Designing a minibinder against a Galdieria ubiquitinyl hydrolase

The target was ubiquitinyl hydrolase 1 from Galdieria, possibly a single domain of it.

Target sequence: MVYHETQKFQYCAIHAVNALLGYAAFTVQDFEQVAKQLGKETGYVGQPYRSLLGLGDYDVNVIGRILQCKGLEIEWQDKRVTPQLERFHEPHIVGLLINVYIRRWWRFWGSSRHWSTIKLIQDKYYWLDSFNQSPIVWTEPCCVEHYLQQLLLQDGELLWIKQIEQDRSLHSCNRWV

Starting binder: DEEFVKEFKELLEEMQKSGGKDFEKFREEFSDIYYRLIDIAQKTNSPPAYDLVFDFYMFLPSFDEYYEEYEEEEKLNQ

Computed backbone of the complex, before any changes:
Amino acid sequence: MVYHETQKFQYCAIHAVNALLGYAAFTVQDFEQVAKQLGKETGYVGQPYRSLLGLGDYDVNVIGRILQCKGLEIEWQDKRVTPQLERFHEPHIVGLLINVYIRRWWRFWGSSRHWSTIKLIQDKYYWLDSFNQSPIVWTEPCCVEHYLQQLLLQDGELLWIKQIEQDRSLHSCNRWV
Amino acid sequence: DEEFVKEFKELLEEMQKSGGKDFEKFREEFSDIYYRLIDIAQKTNSPPAYDLVFDFYMFLPSFDEYYEEYEEEEKLNQ
């Protein structure tokens, strides 16, 4: 089942993570709590957790900590290596988080980063972005490959989200099934 | 498609002349261009059409960012 959130008032990172997980797993309060905790751990003073304009760009460390609550970890895509769509089929891969620059047409300085999700569901690639009214569906893998290559060329980031596998010998845990 | 680029640029110029007034109207018109282009890209599976979709996509969220800045300025000028 495809889950898509369209709220522009919340940070896009929250919507991207929930789309990846397939349900409303986390709230703004959950992200704010994690951001506060990270601030305490690092001695950070003053944490702007949301952009002034509501586009929201949580620090990737906040996203990483949030994902760990679900037994997930981040693997950065090497920008020098062509992304392989075969990775979406790997059993431990949940999906892909993407980060892009948002260009401002009214001034040349200052930019923001925007988060969204690409997920393979029943042999179709879904682009799940909270600014789109509905999911965008790709039926041709070459279009997805092309988009990911262009994103990396434009200084975007690809984050493979995968299940942490190291506990399987101690836990044939049904929590993941 | 060159027609979509021309339509987009003309609308952007019109919005800039208005100084940000009628933001909701412009946002709807830009969204219309964007979704029409998405529909064509999906039907044709055309990488060049998707390139244009992604160019507009990387631009579109900035409208909400611009509107919030505009509203903040209006409140301060009250």
């Amino acid at each position: 089942m495809v889950y898509h959130e369209t709220q522009k008032f919340q940070y896009c990172a929250i919507h991207a993570v929930n789309a990846l997980l397939g349900y409303a797993a986390f709230t703004v309060q959950d992200f704010e709590q994690v951001a506060k905790q990270l601030g305490k751990e690092t001695g950070y003073v003053g944490q702007p957790y949301r952009s002034l304009l509501g586009l929201g760009d949580y620090d990737v460390n906040v996203i990483g900590r949030i994902l760990q609550c679900k037994g997930l970890e981040i693997e950065w895509q090497d920008k020098r290596v062509t992304p392989q769509l075969e990775r979406f089929h790997e059993p431990h891969i949940v999906g892909l988080l993407i980060n892009v620059y948002i260009r401002r047409w009214w001034r040349f300085w200052g930019s923001s980063r925007h988060w969204s999700t690409i997920k393979l569901i029943q042999d179709k690639y879904y682009w799940l972005d909270s600014f789109n009214q509905s999911p965008i569906v790709w039926t041709e893998p070459c279009c997805v490959e092309h988009y990911l290559q262009q994103l990396l060329l434009q200084d975007g980031e690809l984050l493979w989200i995968k299940q942490i596998e190291q506990d399987r010998s101690l836990h044939s845990c049904n929590r993941w099934v | 498609d060159e027609e979509f680029v021309k339509e987009f640029k003309e609308l952007l110029e019109e919005m800039q002349k208005s100084g940000g007034k009628d933001f909701e109207k412009f946002r709807e018109e830009f969204s219309d261009i964007y979704y029409r282009l998405i529909d064509i890209a999906q039907k044709t599976n055309s990488p060049p059409a998707y390139d244009l979709v992604f160019d507009f996509y990387m631009f579109l969220p900035s409208f909400d960012e611009y509107y919030e800045e505009y509203e903040e300025e209006e409140k301060l000028n009250q």

Every structure and binding outcome here came from computation, not from experiment.

The first mutant, Y35E, was predicted to bind about as well as the starting design. The tyrosine in the binder's second helix had rested against target Q133 and hydrogen bonded to its backbone, whereas glutamate only grazed that residue. The contact seemed dispensable, and the starting design remained the running best.

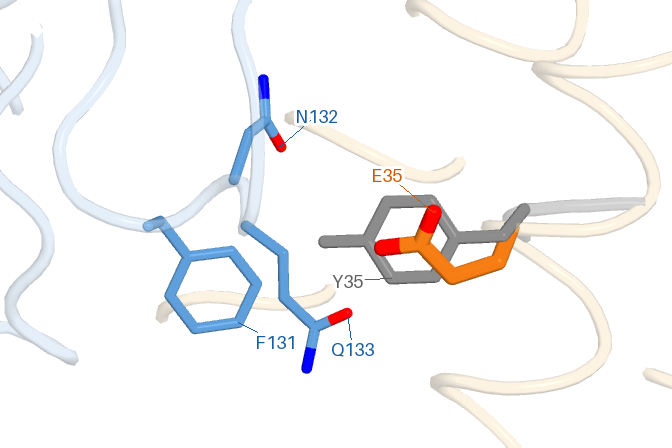
Y35E beside target F131, N132 and Q133, with the old side chain gray, the new one orange and target residues blue. In every panel, a dashed line is a polar contact in that particular model; the text follows the consensus of the predictions, so the two can differ.

N45Q/Y66F was predicted to bind better and became the running best. In a binder loop, asparagine 45 had simply leaned on target E140. The longer glutamine lay along target W138, T139 and E140, hydrogen bonding to the backbone there and to the T139 side chain. Phenylalanine 66 kept the tyrosine's contacts with target W105 and W106. The glutamine's extra reach was a plausible explanation, though neither substitution was tried alone.

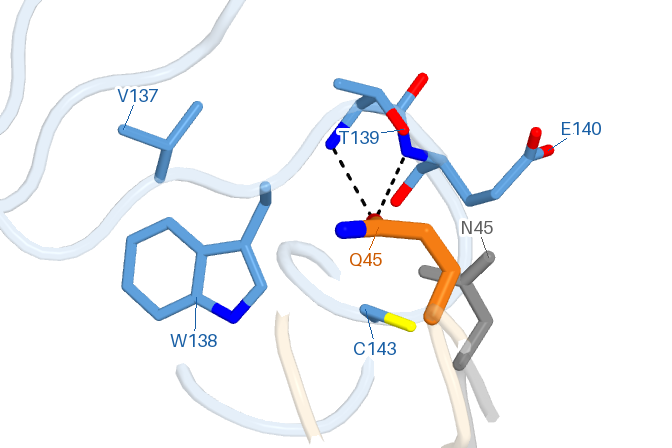
N45Q with target V137, W138, T139, E140 and C143.

For Y35R/D51S, the prediction was worse binding. Binder Y35 had hydrogen bonded to the backbone of target Q133, and binder D51 to target H146. The mutant could not be placed reliably on the target, leaving no new contacts to interpret and no way to divide the blame.

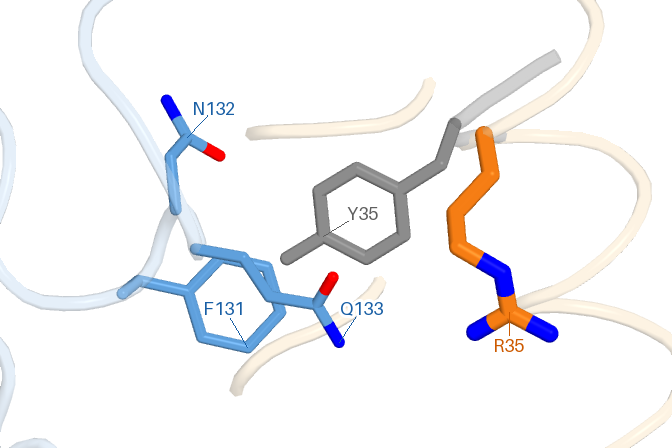
Y35R near target F131, N132 and Q133.

I38V/S62G left predicted binding essentially unchanged and was set aside. The smaller valine still reached target I136. Glycine, in the binder's third helix, gave up the serine's hydrogen bond to target W105 and hardly met W105 or W106, while binder L12 and F63 came into contact with W105. Those contacts may have made up the difference.

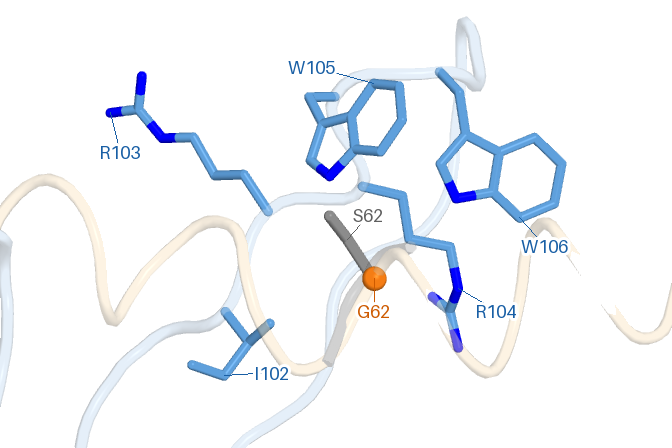
S62G beside target residues I102 through W106.

Y57F was also predicted to bind about the same. Removing the hydroxyl cost a hydrogen bond to target D129, but the ring stayed against target W127, D129 and F131 and traded V100 for H114. The ring therefore appeared to matter more than its polar tip. The running best kept tyrosine.

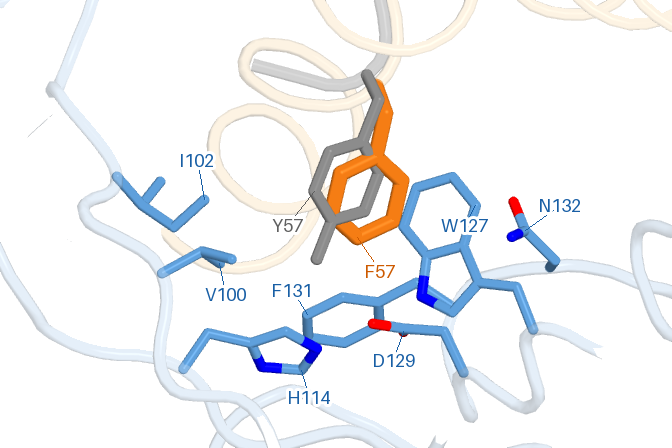
Y57F among target V100, H114, W127, D129 and F131.

With D64G/E69L, predicted binding again held level, and the pair was not kept. Binder D64 had only brushed target F131, but binder E69 had made a salt bridge to target R107 and a hydrogen bond to W106. Neither replacement stayed in contact with the target, and nearby binder residues lost contacts with its W105 and W106. The contacts did not explain why this cost so little.

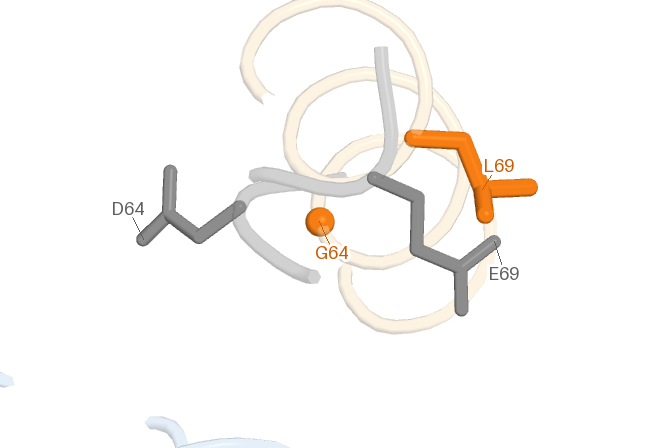
E69L and D64G, with the old binder laid onto the new pose and no target residue close enough to draw.

M15I/Y50W was predicted to bind worse than the running best. Isoleucine in the binder's first helix touched target W105, as methionine had. Tryptophan 50 kept the contacts with target W138 and C143 and added I136, but lost the tyrosine's hydrogen bond to the V137 backbone. Binder Y57 also slipped off target F131, and binder P61 off target F9. The bulkier ring may have nudged the helix, although M15I could have contributed too.

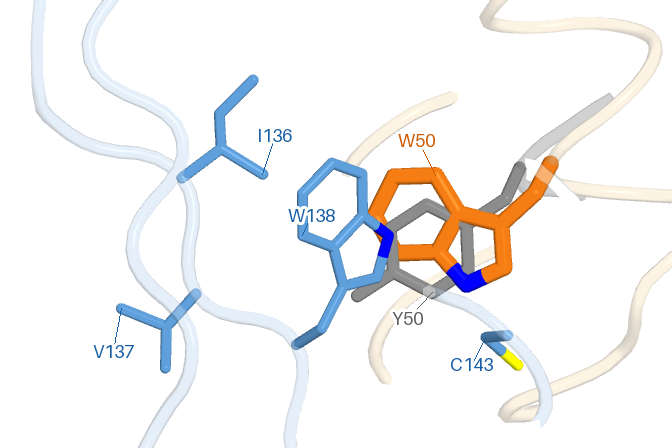
Y50W with target I136, V137, W138 and C143.

The single substitution E65S also gave worse predicted binding. Glutamate in the binder's third helix had formed a salt bridge with target R104. Serine still hydrogen bonded to that arginine and touched target W106, but carried no charge. Binder E69 picked up a salt bridge to R104, yet the loss suggested that a long, acidic side chain was more useful at position 65 itself.

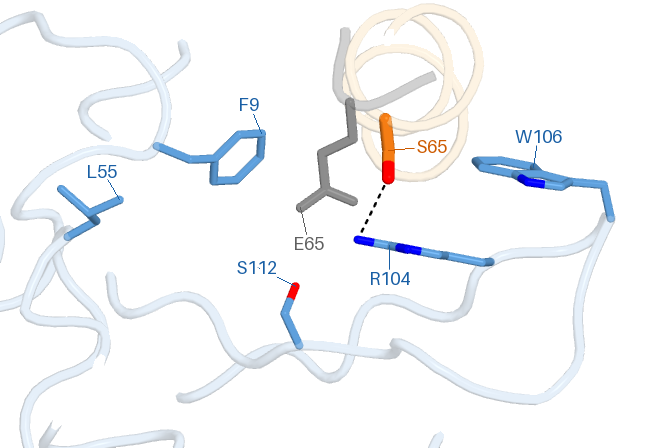
E65S near target R104, W106 and S112.

S46Y was predicted to bind worse as well. The serine, in the loop before the binder's third helix, had just skimmed target C143, and tyrosine found no lasting partner. The contacts offered little explanation, though a large ring may have suited this loop poorly.

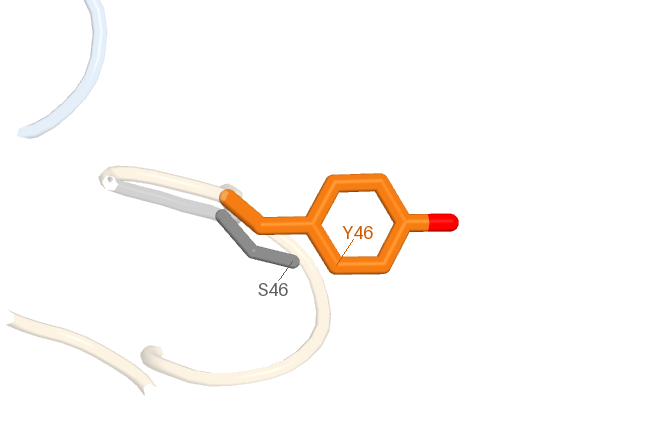
S46Y, with no target residue near enough to show.

P61L was predicted to bind far better and took over as the running best. Proline in the third helix had touched target F9 and F131. Leucine kept F131 and reached target I102 and H114, while binder F54 gained contacts with target Q150 and L151. The longer side chain probably filled this largely nonpolar site more fully. Proline also lacks the backbone NH that a helix uses for hydrogen bonding, so replacing it may have steadied the helix.

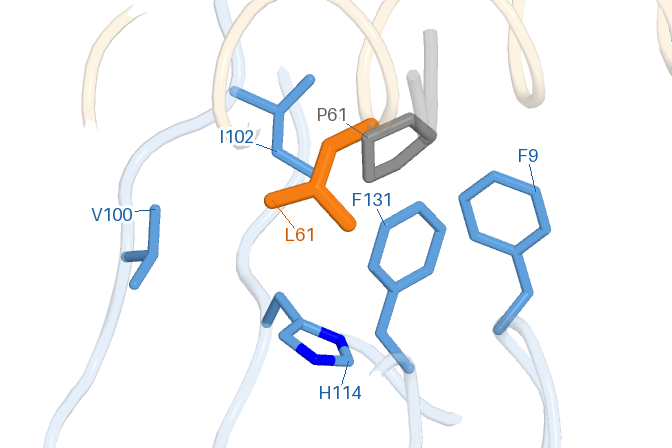
P61L among target F9, V100, I102, H114 and F131.

S62A made no appreciable difference to predicted binding, and serine stayed. Its hydrogen bond to target W105 gave way to a nonpolar contact between alanine and the same tryptophan. As with the earlier glycine, the hydroxyl looked optional.

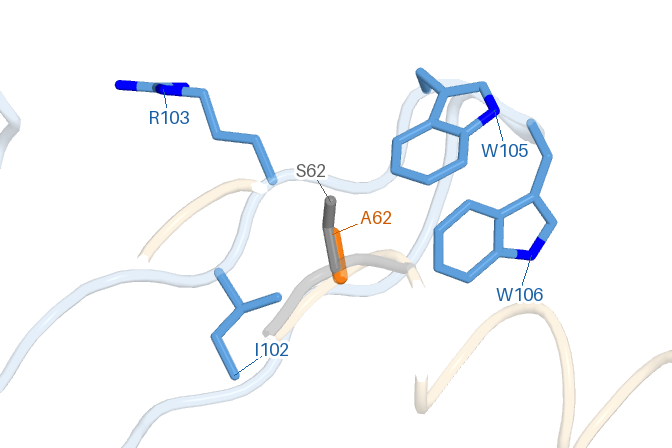
S62A beside target I102, R103, W105 and W106.

L61I was predicted to bind about as well as the running best, which kept leucine. Isoleucine preserved the contacts with target I102, H114 and F131 and added F9. The site apparently accepted either branching pattern.

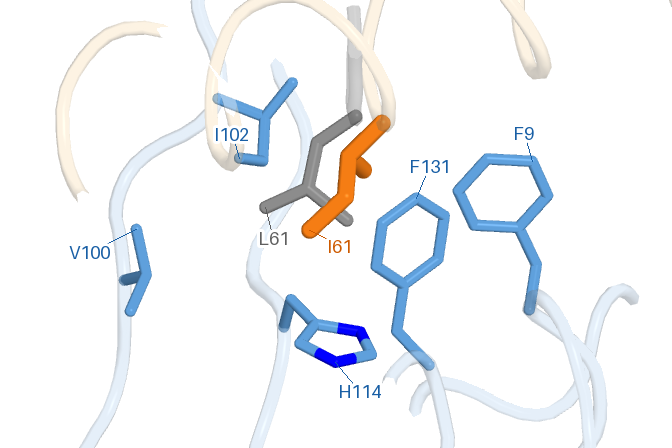
L61I with target F9, V100, I102, H114 and F131.

D51S on its own was predicted to bind better and was carried forward. Aspartate had hydrogen bonded to target H146. Serine instead engaged target Q150 through both its side chain and its backbone, and binder D55 joined in with a hydrogen bond to the same glutamine. A small polar residue may have let the two helices meet more comfortably. The result cast suspicion on Y35R in the earlier pair, though the binder had changed since then.

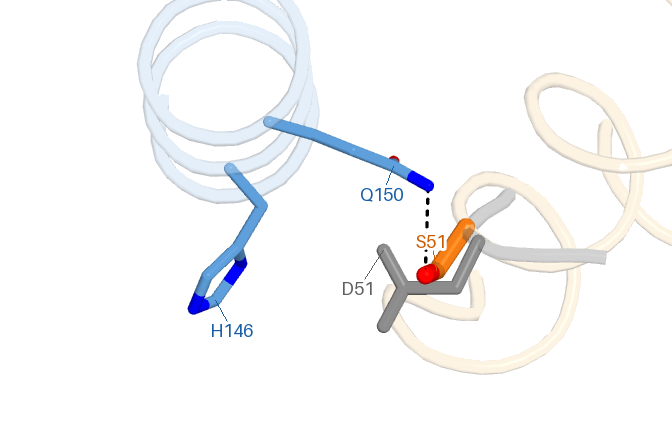
D51S with target H146 and Q150.

Y50F/S51D came out about even in predicted binding and was not adopted. Phenylalanine lost the hydrogen bond to the target's V137 backbone but stayed against W138 and C143. Aspartate returned to target H146, and the hydrogen bonds to Q150 disappeared. Since this undid the previous gain without an overall penalty, phenylalanine may have compensated.

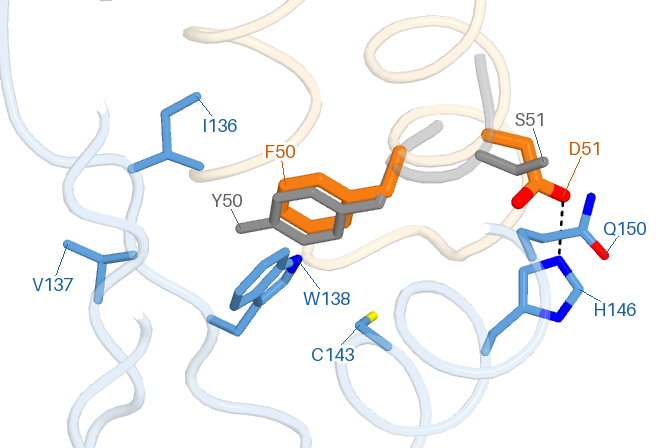
Y50F and S51D near target V137, W138, C143, H146 and Q150.

For L61H, predicted binding was roughly unchanged, so leucine stayed. Histidine touched target I102, H114 and F131, as leucine had, along with F9. That a more polar ring could serve suggested that filling the space, or simply not being proline, mattered more than being strictly hydrophobic.

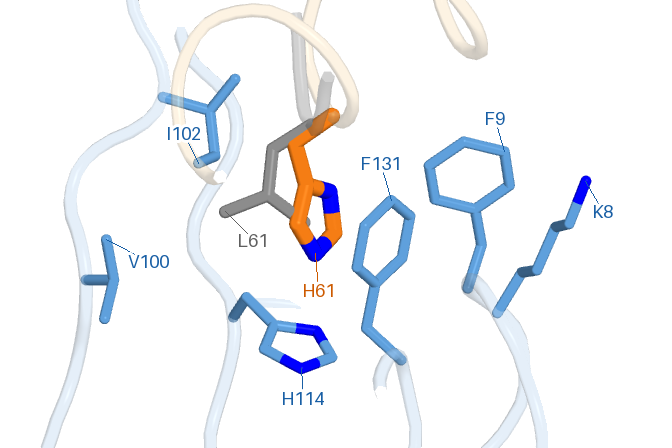
L61H among target F9, I102, H114 and F131.

Y50F/S62A was predicted to bind better and became the running best. Phenylalanine again held target W138 and C143 without bonding to V137. Alanine exchanged the serine's hydrogen bond to the target's R103 backbone for contact with W105. Elsewhere, binder Y34, F54 and Y57 gained contacts with target F131, V100 and H114, respectively. Shedding the hydroxyls may have allowed a closer fit. S62A had been neutral in an earlier design, which hinted at Y50F, but that substitution was never tested alone.

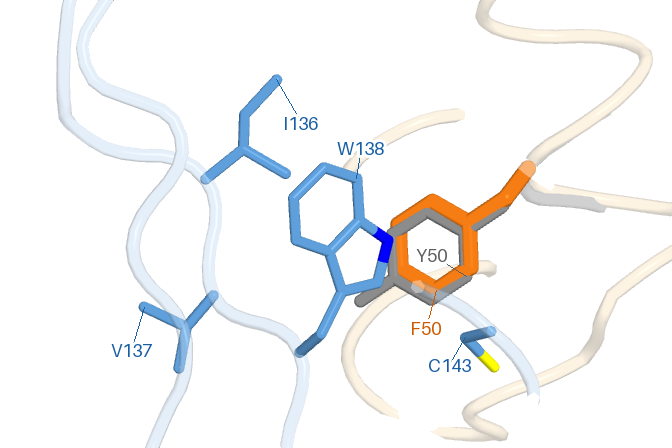
Y50F beside target I136, V137, W138 and C143.

L60I had no real effect on predicted binding and was left out. Both side chains rested on target F131 from the third helix, so their similar size and nonpolar character were probably enough.

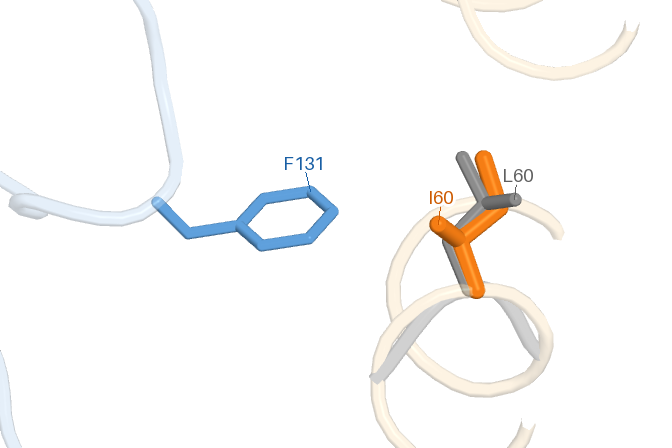
L60I next to target F131.

G20F was predicted to bind much like the running best and was not kept. Neither glycine nor phenylalanine in this binder loop held any contact with the target, so the added ring had nothing evident to offer.

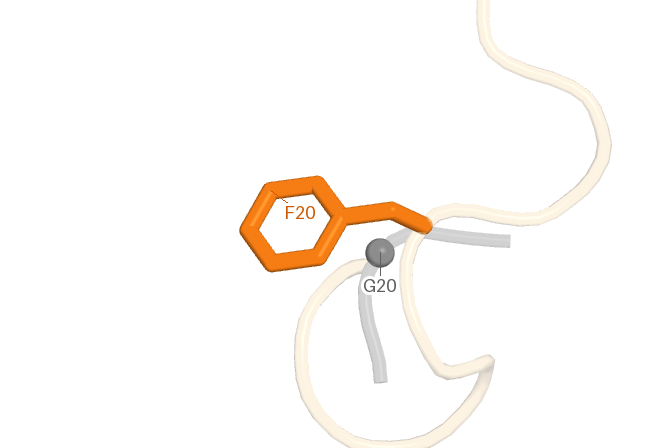
G20F, with no target residue within drawing range.

The best design overall carried N45Q/Y50F/D51S/P61L/S62A/Y66F. It was predicted to bind far better than the starting design, with a confidently modelled interface.

Final binder: DEEFVKEFKELLEEMQKSGGKDFEKFREEFSDIYYRLIDIAQKTQSPPAFSLVFDFYMFLLAFDEFYEEYEEEEKLNQ

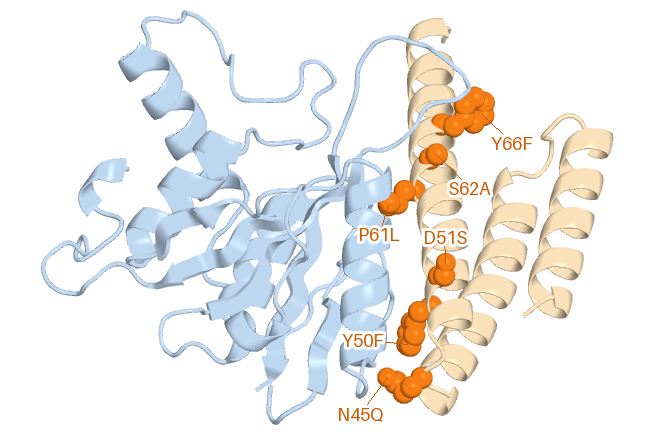
The whole final complex, with the target pale blue, the binder pale orange and side chains that differ from the start as orange spheres.

The predictions favored a binder whose third helix carried most of the interface. Position 61 gave the largest gain and suited a medium-sized side chain against target I102, H114 and F131, with leucine, isoleucine and histidine performing alike. Aromatic binder residues covered much of the remaining surface: F50 on target W138 and C143, F54 on Y147 and L151, Y57 on W127 and F131, and F66 on W105 and W106. Position 54 was never varied, so its role rested on contacts alone. Binder position 60 accepted leucine or isoleucine, and position 62 accepted small residues.

The favored polar residues were glutamine at binder position 45 along target T139 and E140, serine at 51 facing target Q150, and glutamate at 65 pairing with target R104. Hydrogen bonds from the hydroxyls at binder positions 35, 50, 57 and 62 appeared expendable. The predictions argued against proline at 61, serine at 65 and tyrosine at 46, and, less certainly because they were tried only in pairs, against tryptophan at 50 and arginine at 35.